Nanobody mutations against a putative bacterial pterin-4-alpha-carbinolamine dehydratase

Target sequence: MLLTEDKIKSALLQLNNWKLLDNRIEKKFVFTDFLESIQFINAVATIAETMQHHPEWSNVYNKVTVTLTTHDAGGITQKDITLAEKMDEIENSI

Starting nanobody, numbered sequentially along the chain: QVQLQESGGGLVQAGGSLRLSCVASGRTSGLYAFVWFRQAPGKERKFVAAIVLRVTFYAESVKGRFTISRDNAKNTVHLQMNSLKPEDTAVYYCHSDHLLTLAEYWGKGTQVTVSS

Co-folded model of the target and the binder:
Amino acid sequence: MLLTEDKIKSALLQLNNWKLLDNRIEKKFVFTDFLESIQFINAVATIAETMQHHPEWSNVYNKVTVTLTTHDAGGITQKDITLAEKMDEIENSI
Amino acid sequence: QVQLQESGGGLVQAGGSLRLSCVASGRTSGLYAFVWFRQAPGKERKFVAAIVLRVTFYAESVKGRFTISRDNAKNTVHLQMNSLKPEDTAVYYCHSDHLLTLAEYWGKGTQVTVSS
Repeated sequence: MLLTEDKIKSALLQLNNWKLLDNRIEKKFVFTDFLESIQFINAVATIAETMQHHPEWSNVYNKVTVTLTTHDAGGITQKDITLAEKMDEIENSI
Repeated sequence: QVQLQESGGGLVQAGGSLRLSCVASGRTSGLYAFVWFRQAPGKERKFVAAIVLRVTFYAESVKGRFTISRDNAKNTVHLQMNSLKPEDTAVYYCHSDHLLTLAEYWGKGTQVTVSS
């Protein structure tokens, strides 16, 4: 179920530094070192797998760039927002 | 290397509560995620609740009724199950992942039976 632009903008106000790019949301996470970035990736992977919703992401040293969208829906759904929320929570737990 | 032992299951009437425990023993350093699954007779194993570091996530069918928590000092994870329904009847399994090896560990399960 695609979210309306108003719902996306409202959700972004509650998220930490996510930006809207066309039909996706994106955030770059920055950690102390490579090991912390891997811990983040592994922790998020557990959530993503239980949700059956997986991010597009890349890692360069201490940085993890994440892009979320629901490809089958052609845009942003509640699954994208929920996963972004969990990623922010995991970031704060590291 | 890691053993998970579930406890706290039993028979309870609908509307009742149970508290499950999962105790991890052995080489427990590096365990960062705990997940409860359940399997009803003749059904596939289904996700119930997860705690990853301090972050929790719940299946929609149990949200608001079940609470997962973790006691790191005792290497124990709990599942508080309130407002139980007959459809919650299942064997409940504890699962954990190791941070770097991604090794998976499973308990043997504990039976929860909810009578109407």

All structures and binding effects described here are computed, not measured.

Trial 1. Q: Binder Leu99 in CDR3 rests against target Gln39 and Asn42, while Leu100 grazes target Leu35. What does p.Leu99Tyr + p.Leu100Met do? A: Predicted affinity is about the same, so the starting design remains the current lead. Tyr99 keeps a backbone hydrogen bond to target Asn42 but loses the packing, and Met100 makes no lasting contact. That packing may matter little at this stage.

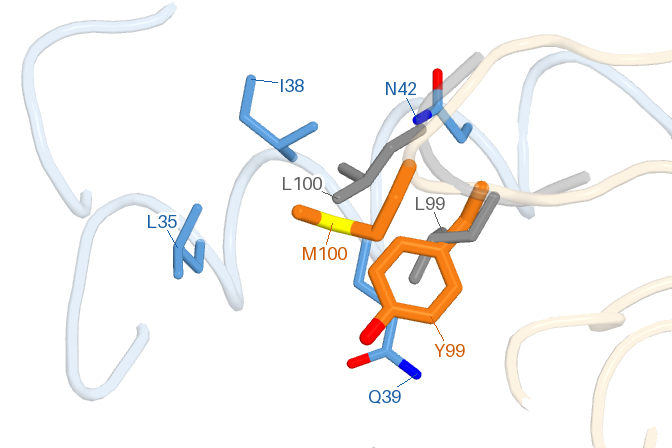
The p.Leu99Tyr + p.Leu100Met sites, with old side chains gray, new ones orange, and target Leu35, Gln39 and Asn42 blue. Dashes in these pictures mark polar contacts in a single prediction; a bond that most other predictions lack is treated as absent in the text.

Trial 2. Q: In CDR2, Val55 touches target Glu89 and Ile90, and Phe57 covers target Thr50 and Met51. How does p.Val55Ile + p.Phe57Thr fare? A: Predicted affinity decreases, and the pair is dropped. Ile55 additionally reaches target Lys86, while Thr57 trades the ring's packing for a hydrogen bond to target Thr50. Either mutation could be responsible.

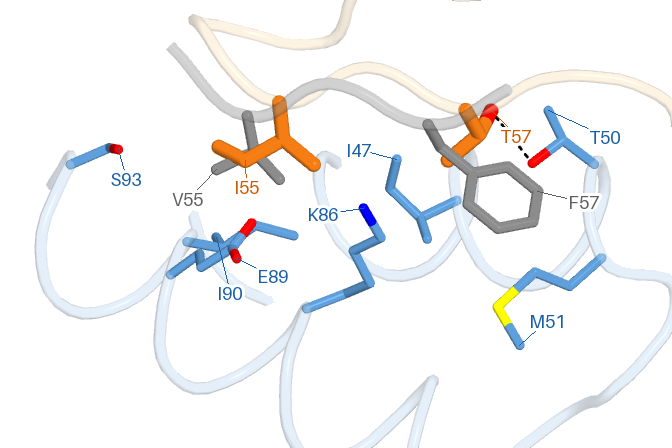
Mutations p.Val55Ile + p.Phe57Thr beside target Thr50, Met51, Lys86, Glu89 and Ile90.

Trial 3. Q: What if p.Phe57Met alone replaces the ring over target Thr50 and Met51? A: Predicted affinity holds roughly steady, and the current lead stands. Met57 touches both residues plus target Ile47, and binder Asp97 gains a hydrogen bond to target Thr46. A flexible hydrophobic chain apparently can stand in for the ring.

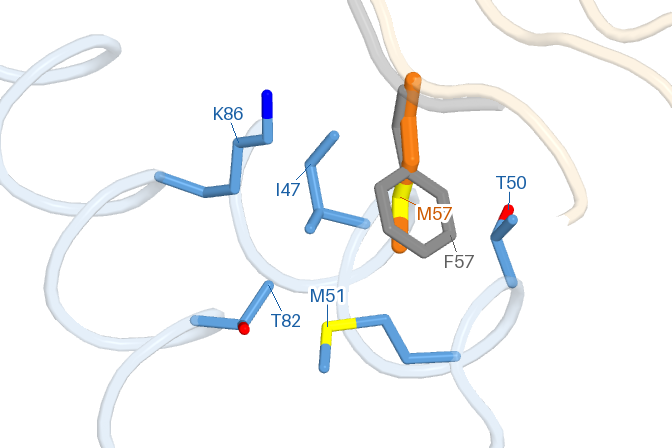
Mutation p.Phe57Met beside target Ile47, Thr50 and Met51.

Trial 4. Q: Binder Phe57 lies on target Thr50 and Met51, whereas Glu104 in CDR3 has no stable target contact. What follows from p.Phe57Asp + p.Glu104Ser? A: Predicted affinity increases, making this the current lead. Asp57 hydrogen-bonds to target Thr50, binder Val55 gains target Ile47, and Ser104 stays unengaged. Thr57 also bonds to that threonine in a losing design, so the bond alone may not explain the gain, and neither mutation is isolated.

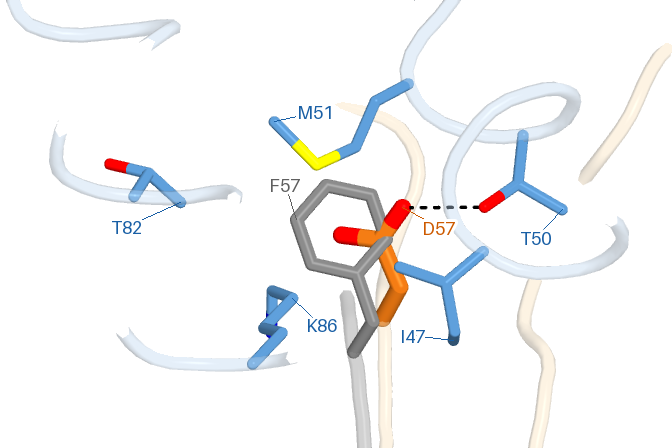
Mutation p.Phe57Asp beside target Ile47, Thr50 and Met51.

Trial 5. Q: Gly30 in CDR1 makes no lasting contact with the target. What does p.Gly30Arg bring? A: An increase in predicted affinity carries it into the current lead. Arg30 hydrogen-bonds to the backbone of target Ser93, and binder Leu31 takes over from Leu99 against target Gln39. Arginine's length probably lets it reach an available carbonyl at the end of the target helix.

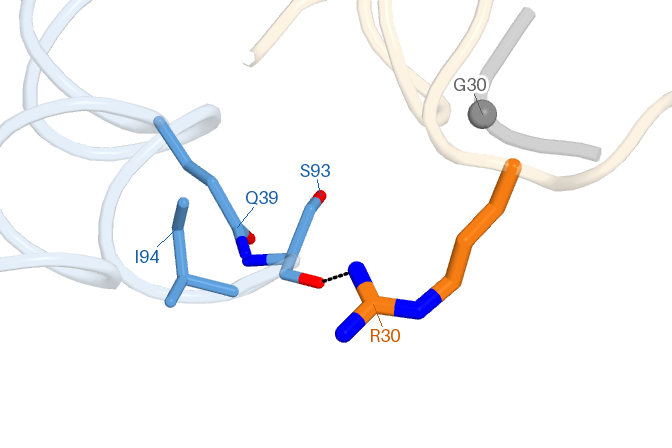
Mutation p.Gly30Arg near target Gln39, Ser93 and Ile94, with the old binder laid onto the new pose.

Trial 6. Q: Val52 in CDR2 nestles against target Ala43, Thr46 and Ile47. What happens with p.Val52Ala? A: Predicted affinity decreases sharply, and valine stays. Ala52 no longer reaches target Thr46, and binder Arg30 and Leu99 lose their hydrogen bonds to the target. The smaller side chain may seat the nanobody differently on the helix.

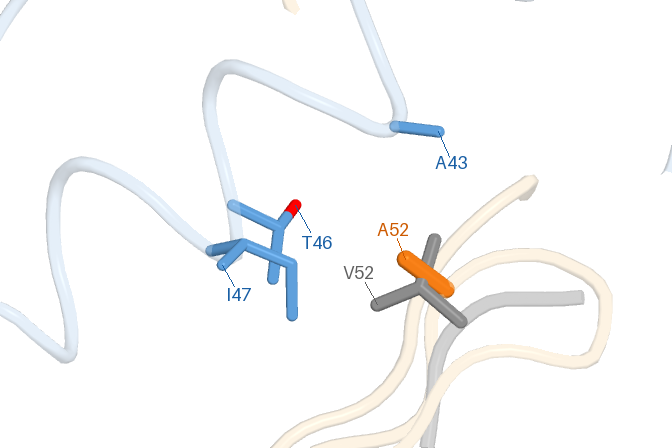
Mutation p.Val52Ala beside target Ala43, Thr46 and Ile47.

Trial 7. Q: In CDR2, Arg54 only brushes target Asn92 and Ser93, and Asp57 hydrogen-bonds to target Thr50. How does p.Arg54Gly + p.Asp57Phe compare? A: Predicted affinity increases, and both mutations join the current lead. The restored Phe57 covers target Ile47, Thr50 and Met51. Gly54 has no steady contact, but the backbone of neighboring Leu53 now hydrogen-bonds to target Ser93. Glycine may let the loop adjust while the ring buries nonpolar surface, though their contributions cannot be separated.

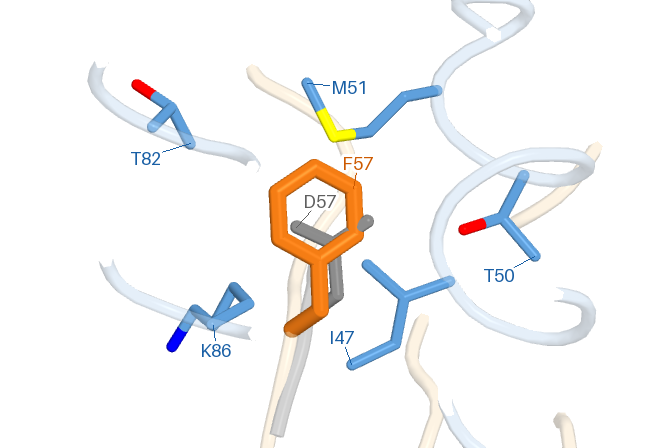
Mutation p.Asp57Phe beside target Ile47, Thr50 and Met51.

Trial 8. Q: Besides its backbone bond to target Ser93, binder Leu53 leans on target Ile94. What is the effect of p.Leu53Gln? A: A large decrease in predicted affinity rules it out. Gln53 only skims the target, Arg30 loses its bond to target Ser93, and binder Tyr32 settles against target Asn42 and Ala43. A polar amide is probably a poor partner for isoleucine.

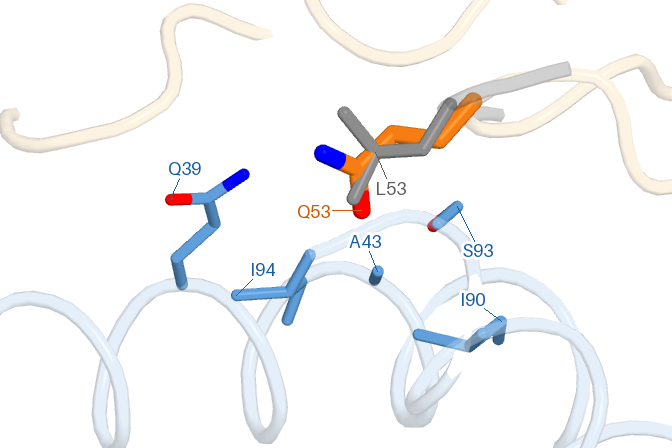
Mutation p.Leu53Gln among target Gln39, Ala43, Ser93 and Ile94.

Trial 9. Q: Binder Leu53 meets target Ser93 and Ile94, while Leu99 meets target Asn42 and Ala43. What about p.Leu53Arg + p.Leu99Tyr? A: Predicted affinity decreases greatly, and neither is kept. Arg53 hydrogen-bonds to target Ser93 and still touches Ile94, while Tyr99 shifts its packing to target Gln39. Binder Arg30 loses its bond, and the new contacts apparently fail to compensate.

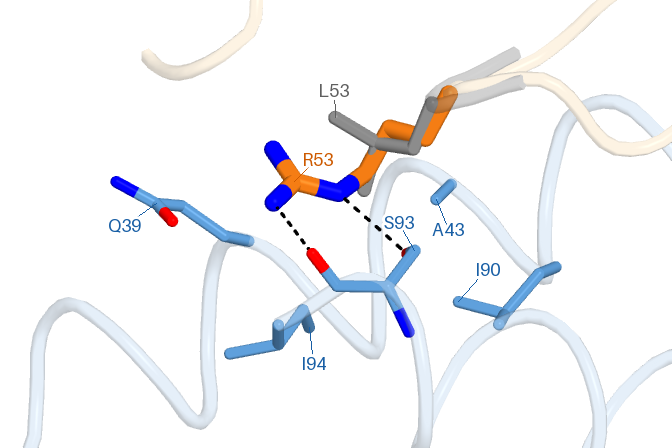
Mutation p.Leu53Arg near target Ile90, Ser93 and Ile94.

Trial 10. Q: What does p.Leu53Val + p.Leu99Asp do in place of those leucines, one against target Ile94 and the other against target Asn42 and Ala43? A: Predicted affinity decreases, leaving the current lead in place. Both backbone hydrogen bonds survive, but Val53 lies against target Ile90 and Ser93 instead of Ile94, Asp99 loses leucine's packing, and binder Arg30 lets go. Backbone bonds alone seem insufficient.

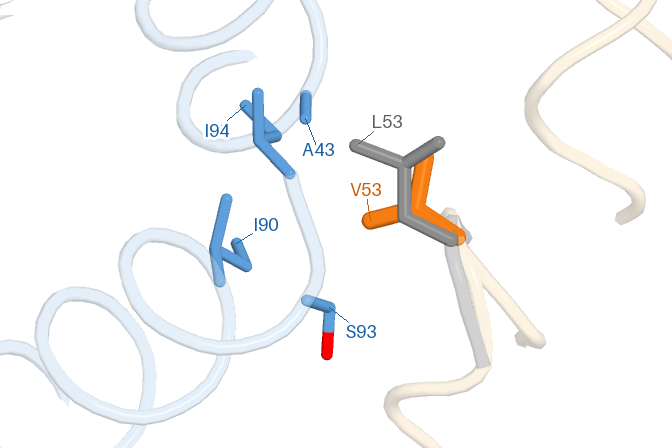
Mutation p.Leu53Val near target Ile90, Ser93 and Ile94.

Trial 11. Q: Binder Arg30 donates a hydrogen bond to the backbone of target Ser93. How does p.Arg30Tyr fare? A: It is rejected with a steep decrease in predicted affinity. Tyr30 finds no steady partner, and binder Leu31 leaves target Gln39. The rigid ring probably cannot place its hydroxyl where arginine's flexible chain reaches.

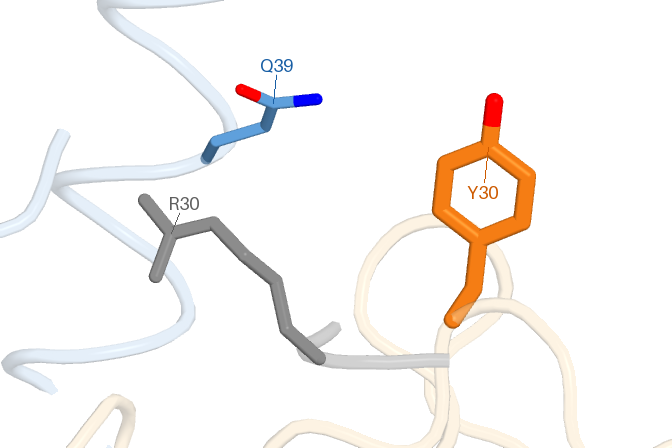
Mutation p.Arg30Tyr near target Gln39, with the old binder laid onto the new pose.

Trial 12. Q: With binder Leu53 on target Ile94, and Leu99 on target Asn42 and Ala43, what comes of p.Leu53Trp + p.Leu99Asn? A: Predicted affinity decreases sharply, so both leucines stay. Trp53 spreads across target Gln39, Ala43, Ile90 and Ile94, while Asn99 keeps the backbone bond and touches target Gln39. Binder Arg30 again loses its bond, suggesting that broader local contact cannot offset disruption elsewhere.

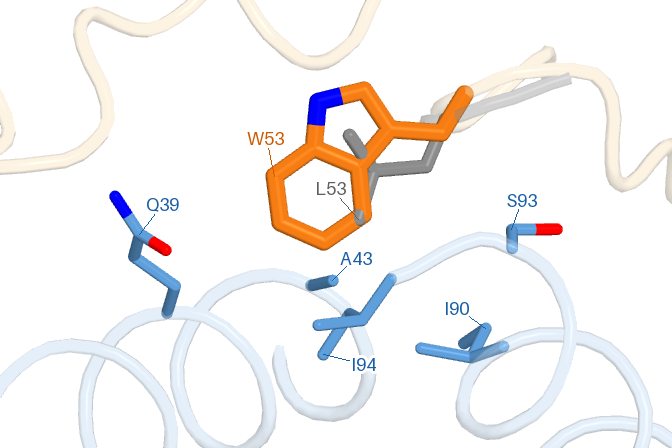
Mutation p.Leu53Trp among target Gln39, Ala43, Ile90 and Ile94.

Trial 13. Q: What if p.Arg30Ile puts a branched hydrophobic residue where the binder bonds to target Ser93? A: Predicted affinity decreases greatly, and arginine is retained. Ile30 has no stable contact, and binder Leu31, Phe57 and Leu100 lose target Gln39, Ile47 and Ile38, respectively. Isoleucine's side chain is shorter and cannot donate a hydrogen bond, which likely explains the loss.

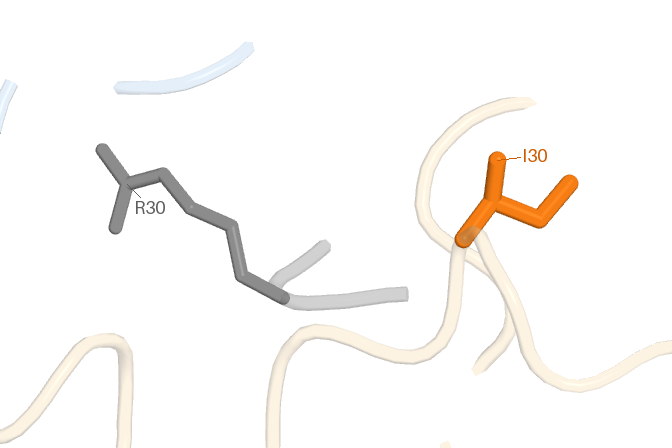
Mutation p.Arg30Ile, with the old binder laid onto the new pose and no target residue close enough to draw.

Trial 14. Q: In the current lead, binder Val52 sits against target Ala43. What does p.Val52Tyr do? A: The decrease in predicted affinity is large, and valine remains. The complex cannot be modelled reliably, so the new contacts are unknown. Since alanine also fares badly, this position may need something close to valine's size.

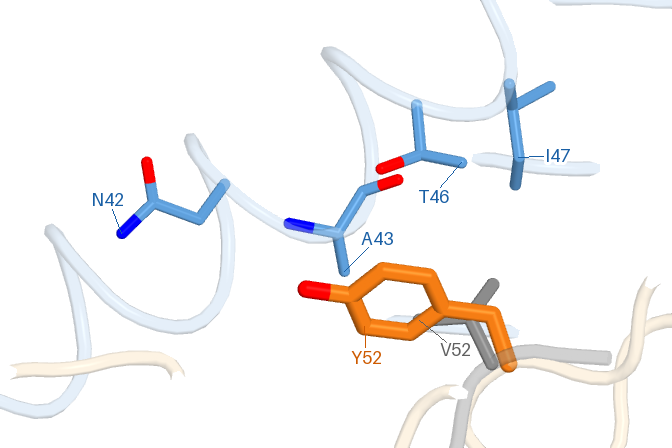
Mutation p.Val52Tyr near target Asn42, Ala43, Thr46 and Ile47.

Trial 15. Q: Binder Val55 contacts target Glu89 and Ile90, and Phe57 covers target Ile47, Thr50 and Met51. What follows from p.Val55Asn + p.Phe57Leu? A: Predicted affinity decreases steeply, and the pair is discarded. The binding geometry is too uncertain to assign contacts. A polar amide may be ill suited to target Ile90, but the leucine could also contribute.

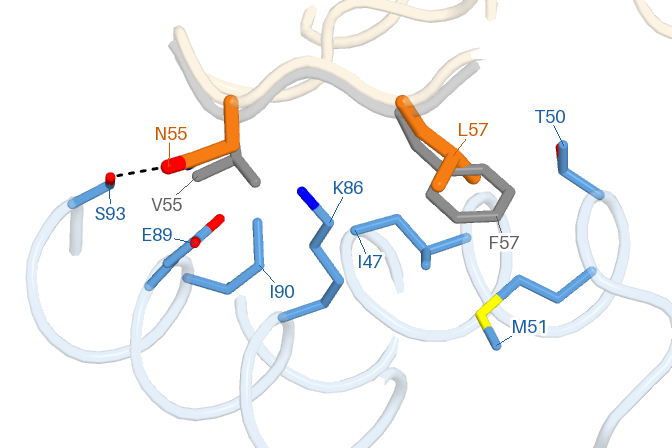
Mutations p.Val55Asn + p.Phe57Leu near target Ile47, Thr50, Met51, Glu89 and Ile90.

Trial 16. Q: The backbones of binder Thr56 and Leu99 hydrogen-bond to target Lys86 and Asn42, respectively, and the leucine also lies against target Asn42 and Ala43. How does p.Thr56Asn + p.Leu99Thr compare? A: The current lead stays, as predicted affinity decreases greatly. Both backbone bonds persist, but Thr99 lacks leucine's packing, Leu100 leaves target Ile38, and Arg30 releases target Ser93. Either original side chain may help position the loops.

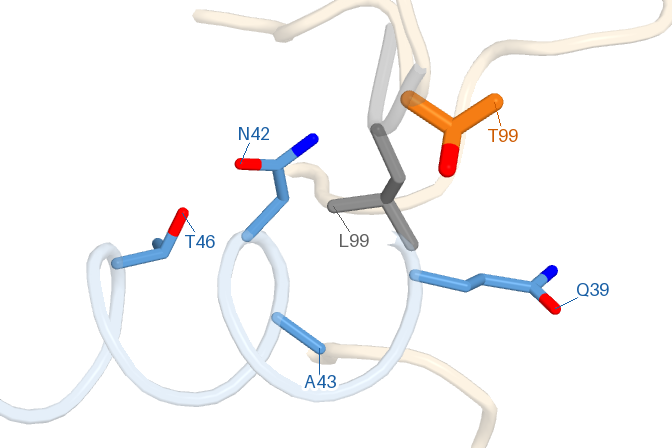
Mutation p.Leu99Thr beside target Gln39, Asn42, Ala43 and Thr46.

Trial 17. Q: Leu102 in CDR3 touches target Asn42. What is the result of p.Leu102Val? A: Predicted affinity decreases sharply, and the mutation is dropped. Val102 makes no lasting contact, and binder Arg30, Leu31 and Phe57 lose target Ser93, Gln39 and Ile47, respectively. Valine is probably too short here, and the effect appears to spread to the other loops.

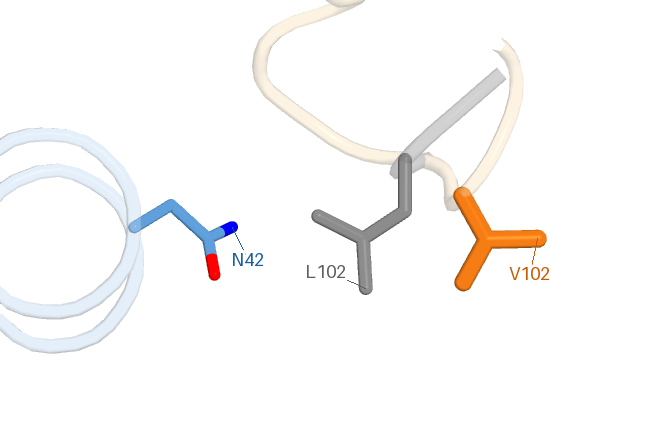
Mutation p.Leu102Val beside target Asn42.

The best design overall comes from trial 7 and carries p.Gly30Arg + p.Arg54Gly + p.Glu104Ser, with position 57 back to phenylalanine. Its predicted affinity is far higher than that of the starting nanobody, and its interface is modelled with confidence.

Final sequence: QVQLQESGGGLVQAGGSLRLSCVASGRTSRLYAFVWFRQAPGKERKFVAAIVLGVTFYAESVKGRFTISRDNAKNTVHLQMNSLKPEDTAVYYCHSDHLLTLASYWGKGTQVTVSS

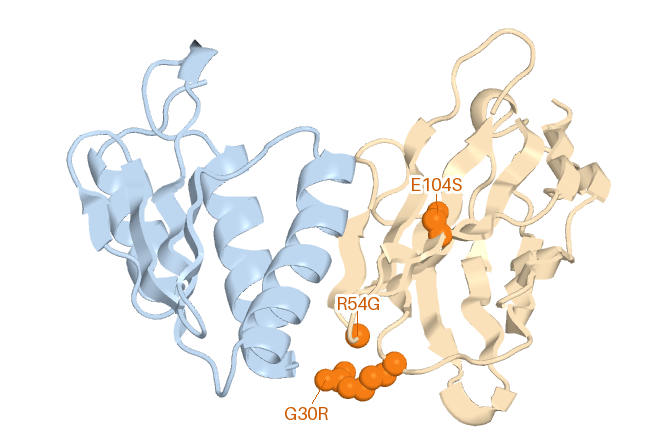
The final complex, with the target pale blue, the binder pale orange, and side chains that differ from the start as orange spheres.

The predictions favor a mostly hydrophobic binder surface laid across the target's helices, secured by hydrogen bonds that involve backbone atoms. In CDR1, they favor a long, flexible donor at position 30, where arginine reaches target Ser93 and gives the only gain traced to a single mutation. In CDR2, they favor medium-sized nonpolar side chains: Val52 on target Ala43, Leu53 on target Ile94 and, less certainly, Val55 on target Ile90. Binder position 57, over target Thr50 and Met51, is more tolerant, with methionine roughly matching phenylalanine. Binder Gly54 and Ser104 make no steady contact and are supported only as parts of paired mutations.

In CDR3, the predictions favor keeping leucines at 99, 100 and 102 along the target helix from Ile38 to Ala43, with the clearest evidence at 102. They disfavor tyrosine or isoleucine at binder position 30, a much smaller or larger residue at 52, a polar one at 53, and a shorter one at 102. They also warn against extra local contacts that come at the cost of the bond between binder Arg30 and target Ser93.